The target is a YCII-related domain-containing protein from Actinomycetes.

Target sequence: MGKYMVVYTGLPGQDEDPAEVRAAWERWFQELGAAVTDPGDVFTAGRTVATDGSSSDGTRTKLTGYTMLEADDLDAAVAMAAKCPGLANAAIEVYASVPLDSL

Starting minibinder: SAEREELLRQAREAEERAYRRMREAGYDGHLLALAEQMYIWRKFGGKPVEDLSDDQLRALRKFYEFLA

A model of the two together, with the target as the first chain:
Amino acid sequence: MGKYMVVYTGLPGQDEDPAEVRAAWERWFQELGAAVTDPGDVFTAGRTVATDGSSSDGTRTKLTGYTMLEADDLDAAVAMAAKCPGLANAAIEVYASVPLDSL
Amino acid sequence: SAEREELLRQAREAEERAYRRMREAGYDGHLLALAEQMYIWRKFGGKPVEDLSDDQLRALRKFYEFLA
């Protein structure tokens, strides 16, 4: 069992039927079940801090949220993520965490 | 019960208002659905909306009203 971060990259919406979108996300989270260790957060705004400490509006990556999963391995986490309803609008990324709490 | 059916209707109406507001602001409707599941997971243990108690439905309605 390992810890994995699913990272969402969303585009501003063209999604048509909110009831269908809501139901798809509900089904996915229900299917994940106890594998969800932290449902995560959504992000509304971001700024970039440059290497010299200066800052600007916006981000280089368009991250809109994350969810933490427990899975047997990266392939299993990817298989879970492949069913995510958000893939209709943008790719998502899956990162393996260093298992610091279990070392 | 009639009270529960009215709560469900009110929650869905609040959801639709929030969805419209976010879409007008250029946000993905999937972002709202994701935030909803995150809220249900954190506050209610991940129950389907149909299994929420009346008090949990009132909280969900307020979540949507906050976003709208």

All structures here were generated by a model, and the effects on binding were predicted from those interfaces rather than measured.

The first mutant combined p.Arg12Ile and p.Ala33Ile, in the binder's first and second helices, with p.Met38Ser and p.Tyr64Phe, in its second and third. Arg12 had no stable contact, Ala33 sat against target Val21 and Trp25, Met38 lay across target Pro39 to Val42, and Tyr64 grazed target Arg22. The set was worth a look, because it greatly improved predicted binding, and it became the running best. Ile33 additionally reached target Arg22, while Ser38 kept target Pro39 and hydrogen-bonded to the Gly40 backbone. Ile12 only brushed the target and Phe64 had no stable contact. The unchanged binder Arg23 now engaged target Gly13 to Asp15. Fuller packing and new hydrogen bonds probably helped, though no single mutation could be credited.

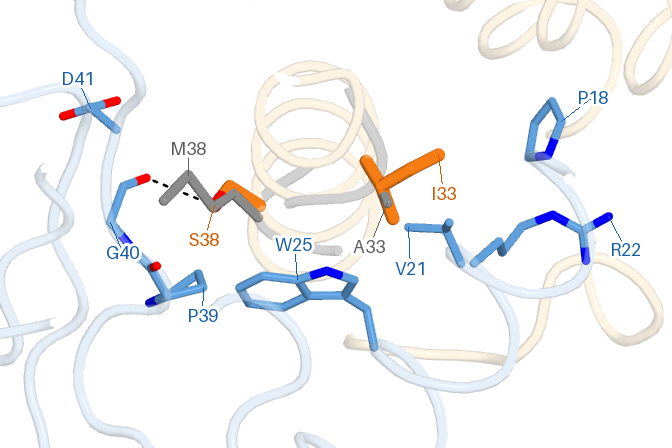
Binder p.Met38Ser and p.Ala33Ile near target Val21, Trp25, Pro39 and Gly40, with old side chains gray, new ones orange and target residues blue. Dashes in these pictures mark polar contacts in a single prediction; some don't hold up in repeat predictions, and the text doesn't count them.

Next came p.Glu15Ala, p.Arg23Tyr, p.Ile33His and p.Ala35Ile. In the first helix, Glu15 had formed a salt bridge with target Arg22, and Arg23 another with target Asp15, plus hydrogen bonds to the Gly13 and Gln14 backbone. Ile33 had touched target Val21, Arg22 and Trp25, and Ala35 target Val42. With these mutations, recognition of the target was expected to deteriorate sharply. His33 and Ile35 kept the same neighbours, but Ala15 and Tyr23 lost the salt bridges and hydrogen bonds, a likely source of the damage.

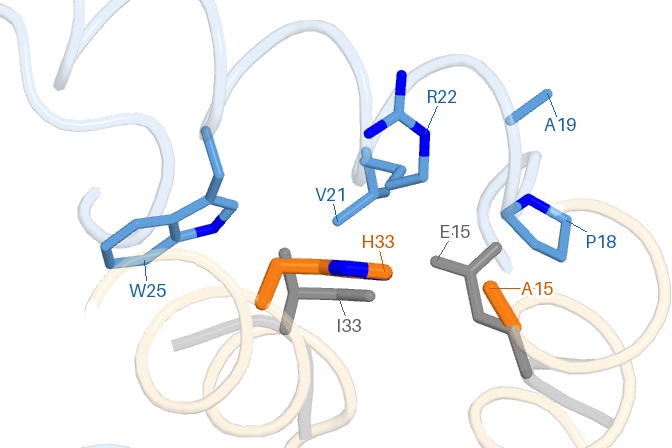
Binder p.Ile33His and p.Glu15Ala beside target Val21, Arg22 and Trp25.

Another mutant carried p.Arg20Glu, p.Leu34Phe, p.Ala35Val and p.Ser38Pro. Arg20 had no lasting contact. In the second helix, Leu34 nestled among target Tyr8, Trp25, Phe29 and Val42, Ala35 met target Val42, and Ser38 bonded to target Gly40. The predicted classification was strongly affinity-reducing. No reliable complex emerged, but proline lacks serine's hydroxyl and tends to disrupt helices, making it a reasonable suspect.

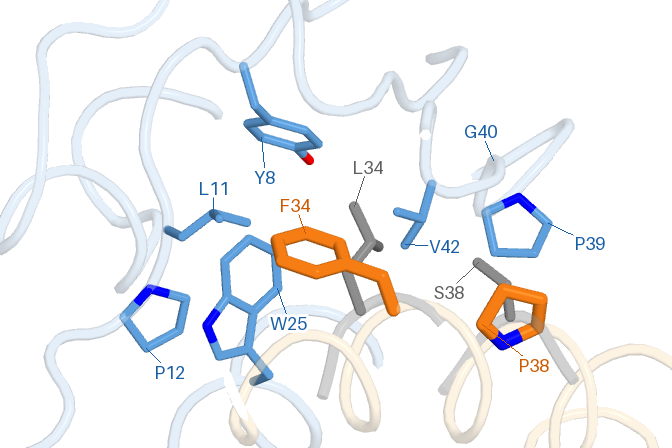
Binder p.Leu34Phe and p.Ser38Pro with target Tyr8, Trp25, Pro39 and Val42.

The combination p.Tyr19Leu, p.Leu34Phe and p.Trp41Arg altered Leu34's hydrophobic contacts along with those of Tyr19, on target Pro18, and Trp41, on target Thr37 and Pro39. This variant was modelled as a much weaker binder than the running best. Leu19 lost its contact, Phe34 exchanged target Phe29 for Asp41, and Arg41 reached target Phe29, Val36 and the Gly33 backbone. Binder Arg23 also lost its backbone hydrogen bonds, suggesting that the reshaped side chains had shifted the fit.

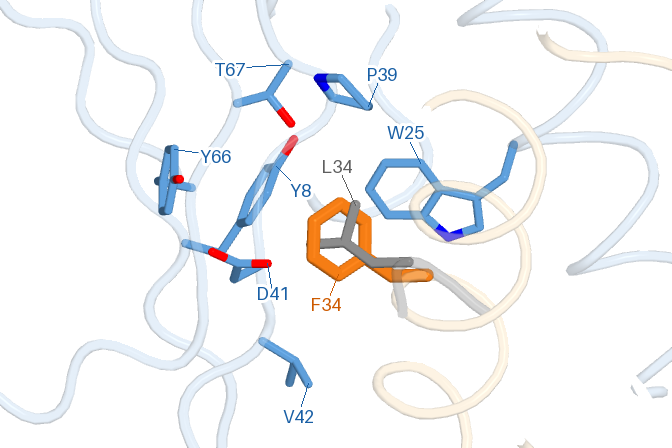
Binder p.Leu34Phe among target Tyr8, Trp25, Asp41 and Val42.

Then p.Glu15Met, p.His30Arg and p.Trp41Arg were combined. His30, early in the second helix, had hydrogen-bonded to target Glu16 and Trp25 while resting against Val21 and Pro85. Glu15 had paired with target Arg22, and Trp41 had covered target Thr37 and Pro39. The set severely impaired predicted binding, and the binder could not be placed with confidence. Methionine cannot form a salt bridge, and a long arginine may have suited the compact histidine site poorly.

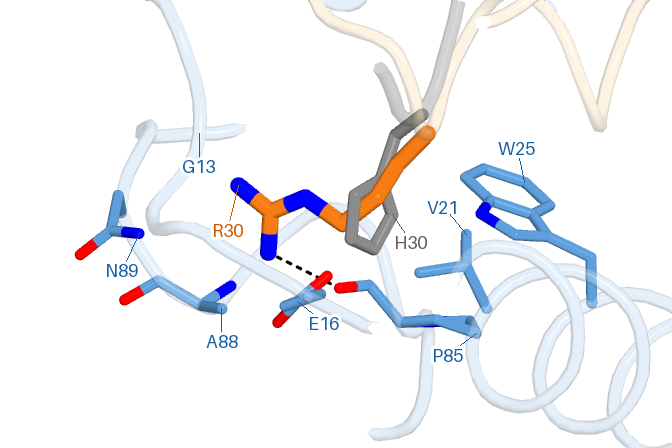
Binder p.His30Arg near target Glu16, Val21, Trp25 and Pro85.

The following mutant paired p.Leu31Ile in the second helix with p.Pro48Leu and p.Glu50Ala in the loop after it. Leu31 had touched target Val42 and Thr64, Pro48 had skimmed target Glu26 and Gln30, and Glu50 had lain close to target Glu26. With these in place, recognition was predicted to improve, and this became the running best. Ile31 kept the same partners, Leu48 settled properly against target Glu26 and Gln30, and Ala50 made no stable contact. Better loop packing and relief of repulsion between the glutamates were both plausible contributors.

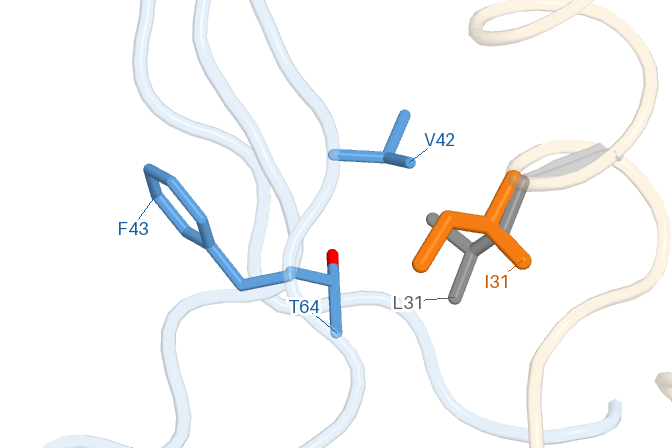
Binder p.Leu31Ile beside target Val42, Phe43 and Thr64.

On that background came p.Tyr19Val, p.Arg23Ala, p.Leu34Met and p.Val49Ala. Tyr19 had rested on target Glu16 and Pro18, Arg23 had held target Gly13 to Asp15, and Leu34 had filled its hydrophobic site. Val49, in the loop, had touched target Arg22, with its backbone bonded to target Glu26. The computed classification was heavily affinity-reducing, with no dependable binding pose. Shortening several contacting side chains together probably removed too much support.

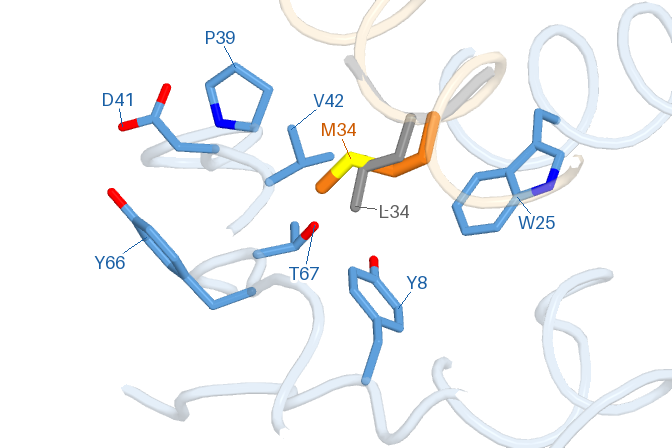
Binder p.Leu34Met among target Tyr8, Trp25 and Val42.

The mutations p.Ile12Asp, p.Glu15Tyr, p.Arg23Tyr and p.Leu48His came next. Ile12 had brushed target Arg22, Glu15 and Arg23 had paired with target Arg22 and Asp15 respectively, and Leu48 had leaned on target Glu26 and Gln30. The variant was predicted to bind far more weakly than the running best. Its placement was uncertain, but neutral tyrosines could not reproduce either salt bridge, which may explain the drop.

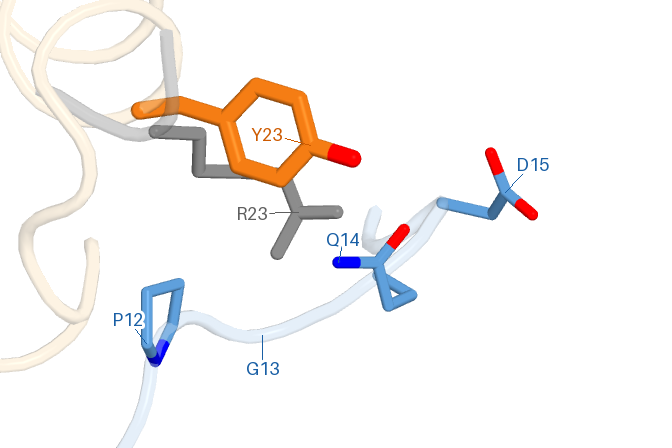
Binder p.Arg23Tyr beside target Gly13, Gln14 and Asp15.

A mutant confined to the second helix carried p.Ile31Phe, p.Leu34Phe and p.Ala35Val. All of the old residues had contacted target Val42, with Ile31 also reaching target Thr64 and Leu34 the nearby aromatics. This set greatly impaired modelled binding and gave no trustworthy complex. Each replacement was larger, so crowding around target Val42 seemed likely.

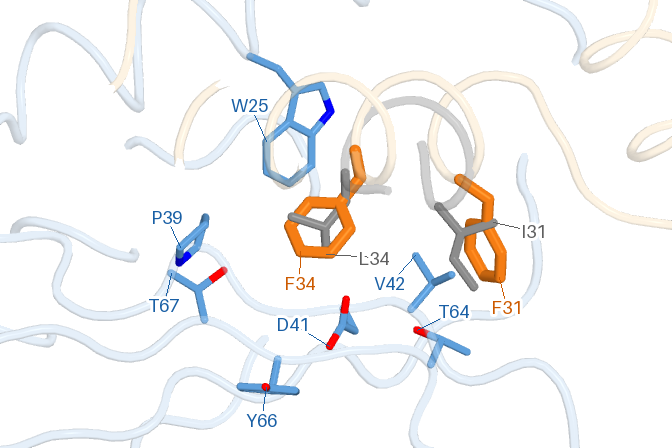
Binder p.Leu34Phe and p.Ile31Phe near target Trp25, Val42 and Thr64.

Next were p.Asp28Met, p.Leu34Met and p.Val49Leu. Asp28, in the loop before the second helix, had touched target Gly10 and Leu11 and hydrogen-bonded to Asn89. Leu34 had met target Tyr8, Trp25, Phe29 and Val42, and Val49 target Arg22 and Glu26. Once these were made, recognition was expected to deteriorate. Met28 added target Pro12 but lost the hydrogen bond, Met34 no longer reached target Phe29, and Leu49 kept its contacts. Salt bridges from binder Arg20 and Glu36 also disappeared, and the extra packing apparently did not cover these losses.

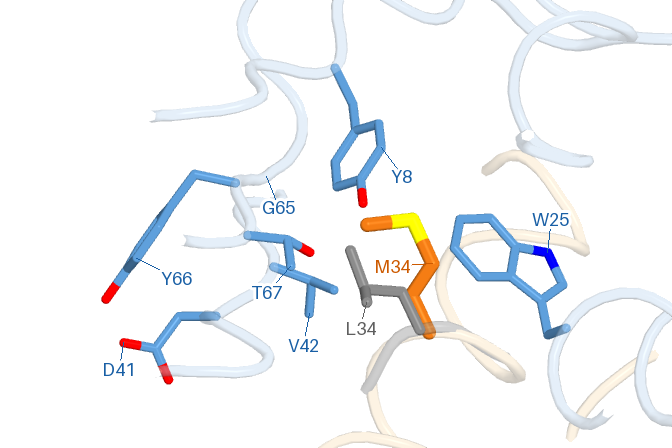
Binder p.Leu34Met with target Tyr8, Trp25, Asp41 and Val42.

The set p.Ile12Val, p.Glu15Asp and p.Glu36Asp involved residues facing target Arg22, which Ile12 had grazed and both glutamates had salt-bridged. Its predicted classification was strongly affinity-reducing. Val12 still grazed the arginine, Asp15 kept its bridge without the packing, and Asp36 lost contact. Binder Arg20 and Arg23 also lost their bridges to target Asp15. The charges were unchanged, so reach probably mattered, aspartate being a methylene shorter than glutamate.

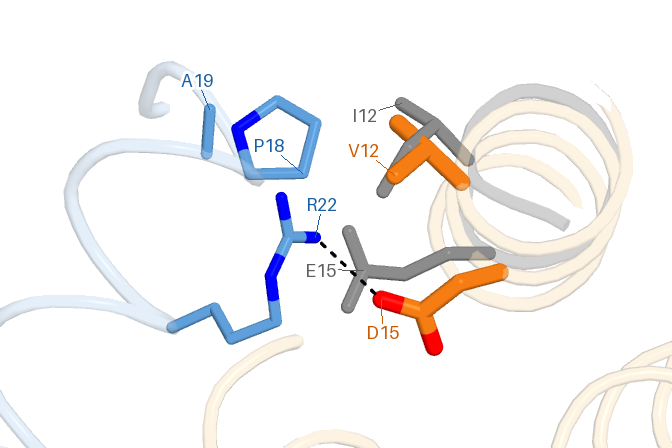
Binder p.Glu15Asp and p.Ile12Val near target Pro18, Ala19 and Arg22.

Another mutant introduced p.Asp28Glu, p.Ala35Arg, p.Ser38Gln and p.Leu48Phe. Asp28 had bonded to target Asn89, Ala35 had touched target Val42, Ser38 had met target Pro39 and Gly40, and Leu48 target Glu26 and Gln30. This variant was a much weaker predicted binder than the running best. Gln38 hydrogen-bonded to the backbone of target Pro39, Asp41 and Tyr66, and Arg35 and Phe48 kept their neighbours. However, Glu28 lost target Asn89, and binder Arg23 lost its backbone hydrogen bonds. The added bulk may have gained local contacts at the expense of the overall fit.

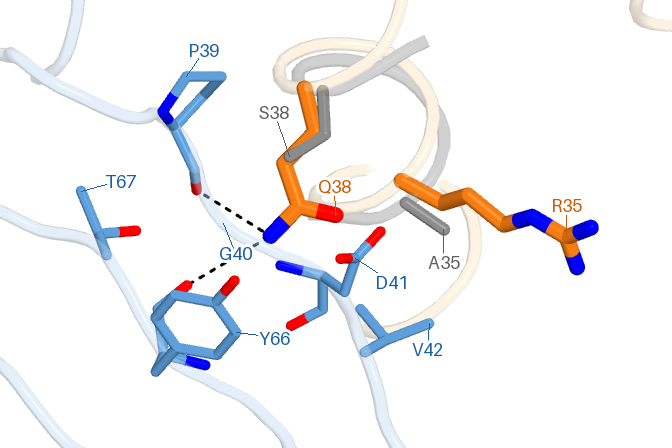
Binder p.Ser38Gln and p.Ala35Arg beside target Pro39 to Val42 and Tyr66.

Then came p.Ile12Leu, p.Glu16Met, p.Leu34Tyr and p.Val49Leu. Ile12 and Glu16 had only skimmed target Arg22 and Pro18 respectively, Leu34 had occupied its aromatic-lined site, and Val49 had met target Arg22 and Glu26. Together the mutations badly impaired computed binding. Leu12 and Leu49 changed little, Met16 pressed against target Pro18, and Tyr34 kept leucine's partners while bonding to the backbone of target Pro39, Asp41 and Tyr66. Binder Arg20, Arg23 and Tyr27 each lost an interaction, but the contacts did not clearly explain so large a fall.

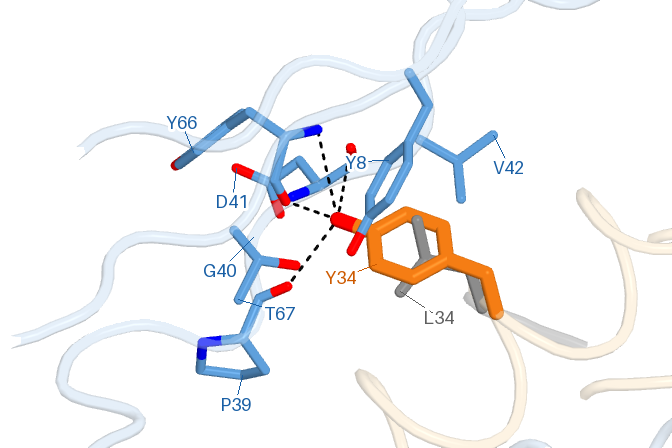
Binder p.Leu34Tyr among target Tyr8, Pro39, Asp41 and Tyr66.

The mutations p.Tyr19Lys, p.Tyr27Trp, p.Leu34Phe and p.Arg42Lys were also tried together. Tyr19 had covered target Glu16 and Pro18, loop residue Tyr27 had bonded to the target's Thr44 backbone, and Leu34 had sat by target Trp25 and Phe29. Arg42, in the second helix, had bridged target Asp38 and Asp41 and bonded to the Gly40 backbone. With these changes, recognition was predicted to deteriorate drastically, and no convincing pose was found. Tryptophan lacks tyrosine's hydroxyl, and lysine may not have spanned arginine's several partners.

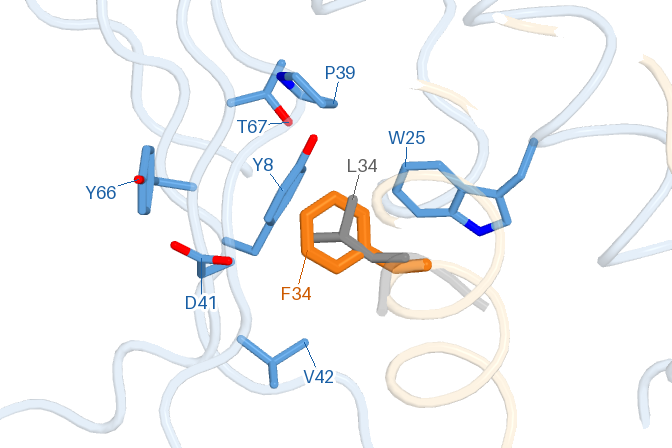
Binder p.Leu34Phe with target Tyr8, Trp25, Pro39 and Val42.

A further mutant had p.Gly26Gln, p.Tyr27Ala and p.Glu36His. Gly26 had lightly touched target Pro12, Tyr27 had rested on and bonded to target Thr44, and Glu36 had paired with target Arg22. The modelled classification was severely affinity-reducing, with the binder's position unresolved. Losing the tyrosine contact and the acidic charge probably hurt, and replacing a flexible glycine may have strained the loop.

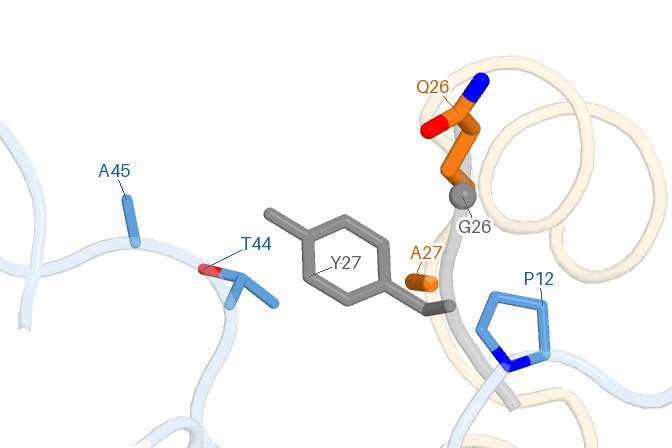
Binder p.Tyr27Ala and p.Gly26Gln near target Pro12, Thr44 and Ala45.

Next, p.Glu15Ala, p.Ile31Phe and p.Gln37Phe replaced residues that had contacted target Arg22, Val42 with Thr64, and Phe29, respectively. This variant was expected to be a far weaker binder than the running best. Without a reliable complex the cause was uncertain, though a lost salt bridge and extra rings on the second helix could both have contributed.

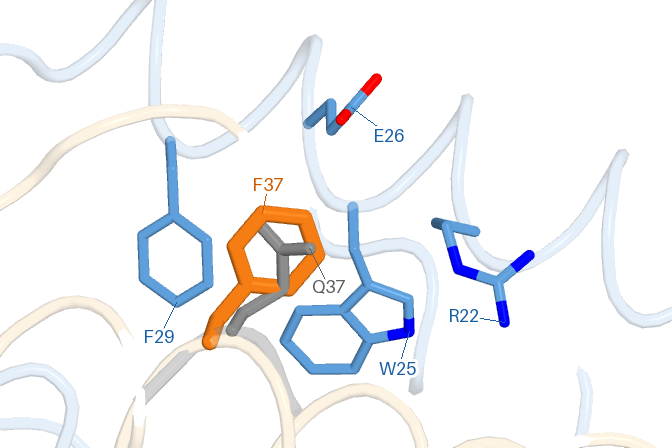
Binder p.Gln37Phe beside target Arg22, Trp25, Glu26 and Phe29.

The combination p.Glu16Val, p.Arg20Asn, p.Asp28Tyr and p.Leu34Val followed. Glu16 had grazed target Pro18, Arg20 had salt-bridged target Asp15, Asp28 had bonded to target Asn89, and Leu34 had reached target Tyr8, Trp25, Phe29 and Val42. The set sharply impaired predicted binding and left no credible pose. Asparagine removed the charge, tyrosine may have crowded the loop, and valine probably matched the hydrophobic site less well than leucine.

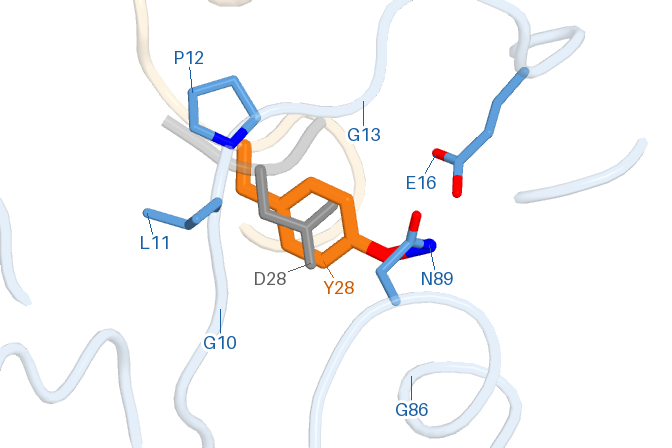
Binder p.Asp28Tyr near target Gly10, Leu11, Pro12 and Asn89.

The best design overall carried p.Arg12Ile, p.Leu31Ile, p.Ala33Ile, p.Met38Ser, p.Pro48Leu, p.Glu50Ala and p.Tyr64Phe. It was predicted to bind far better than the starting design, with a confidently modelled interface.

Final sequence: SAEREELLRQAIEAEERAYRRMREAGYDGHILILAEQSYIWRKFGGKLVADLSDDQLRALRKFFEFLA

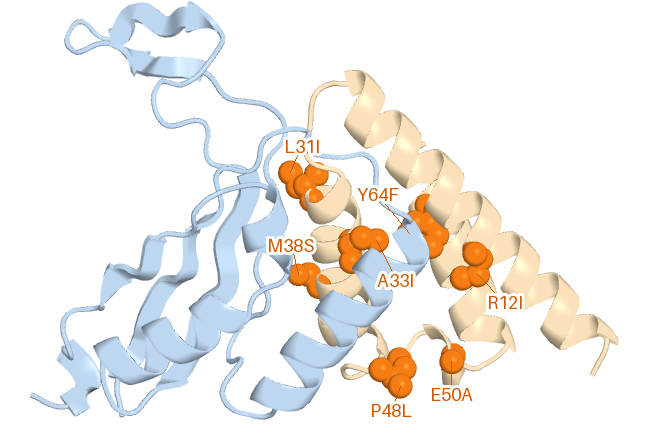
The whole final complex, with the target pale blue, the binder pale orange and side chains that differ from the start as orange spheres.

For this target, the predictions favored a closely fitted, aliphatic face on the binder's second helix: Leu34 among target Tyr8, Trp25, Phe29 and Val42, Ile33 by target Val21 and Trp25, and Ile31 and a small Ala35 on target Val42. Every mutant replacing Leu34, whether with phenylalanine, tyrosine, methionine or valine, fared worse, although none changed it alone. Binder Tyr19, Trp41 and Leu48 supplied packing around this centre.

They also favored polar side chains of the right charge and length: binder Glu15 and Glu36 for target Arg22, Arg20 and Arg23 for target Asp15, and Arg42 for target Asp38 and Asp41. Hydrogen bonds came from binder Tyr27 to target Thr44, Asp28 to target Asn89, His30 to target Glu16 and Trp25, and a small Ser38 to target Gly40. The things to avoid appeared to be extra bulk around target Val42, shortened or neutralized salt-bridge partners, proline in the binding helix, and an acidic residue near target Glu26, with the caveat that each was inferred from mutations made in groups.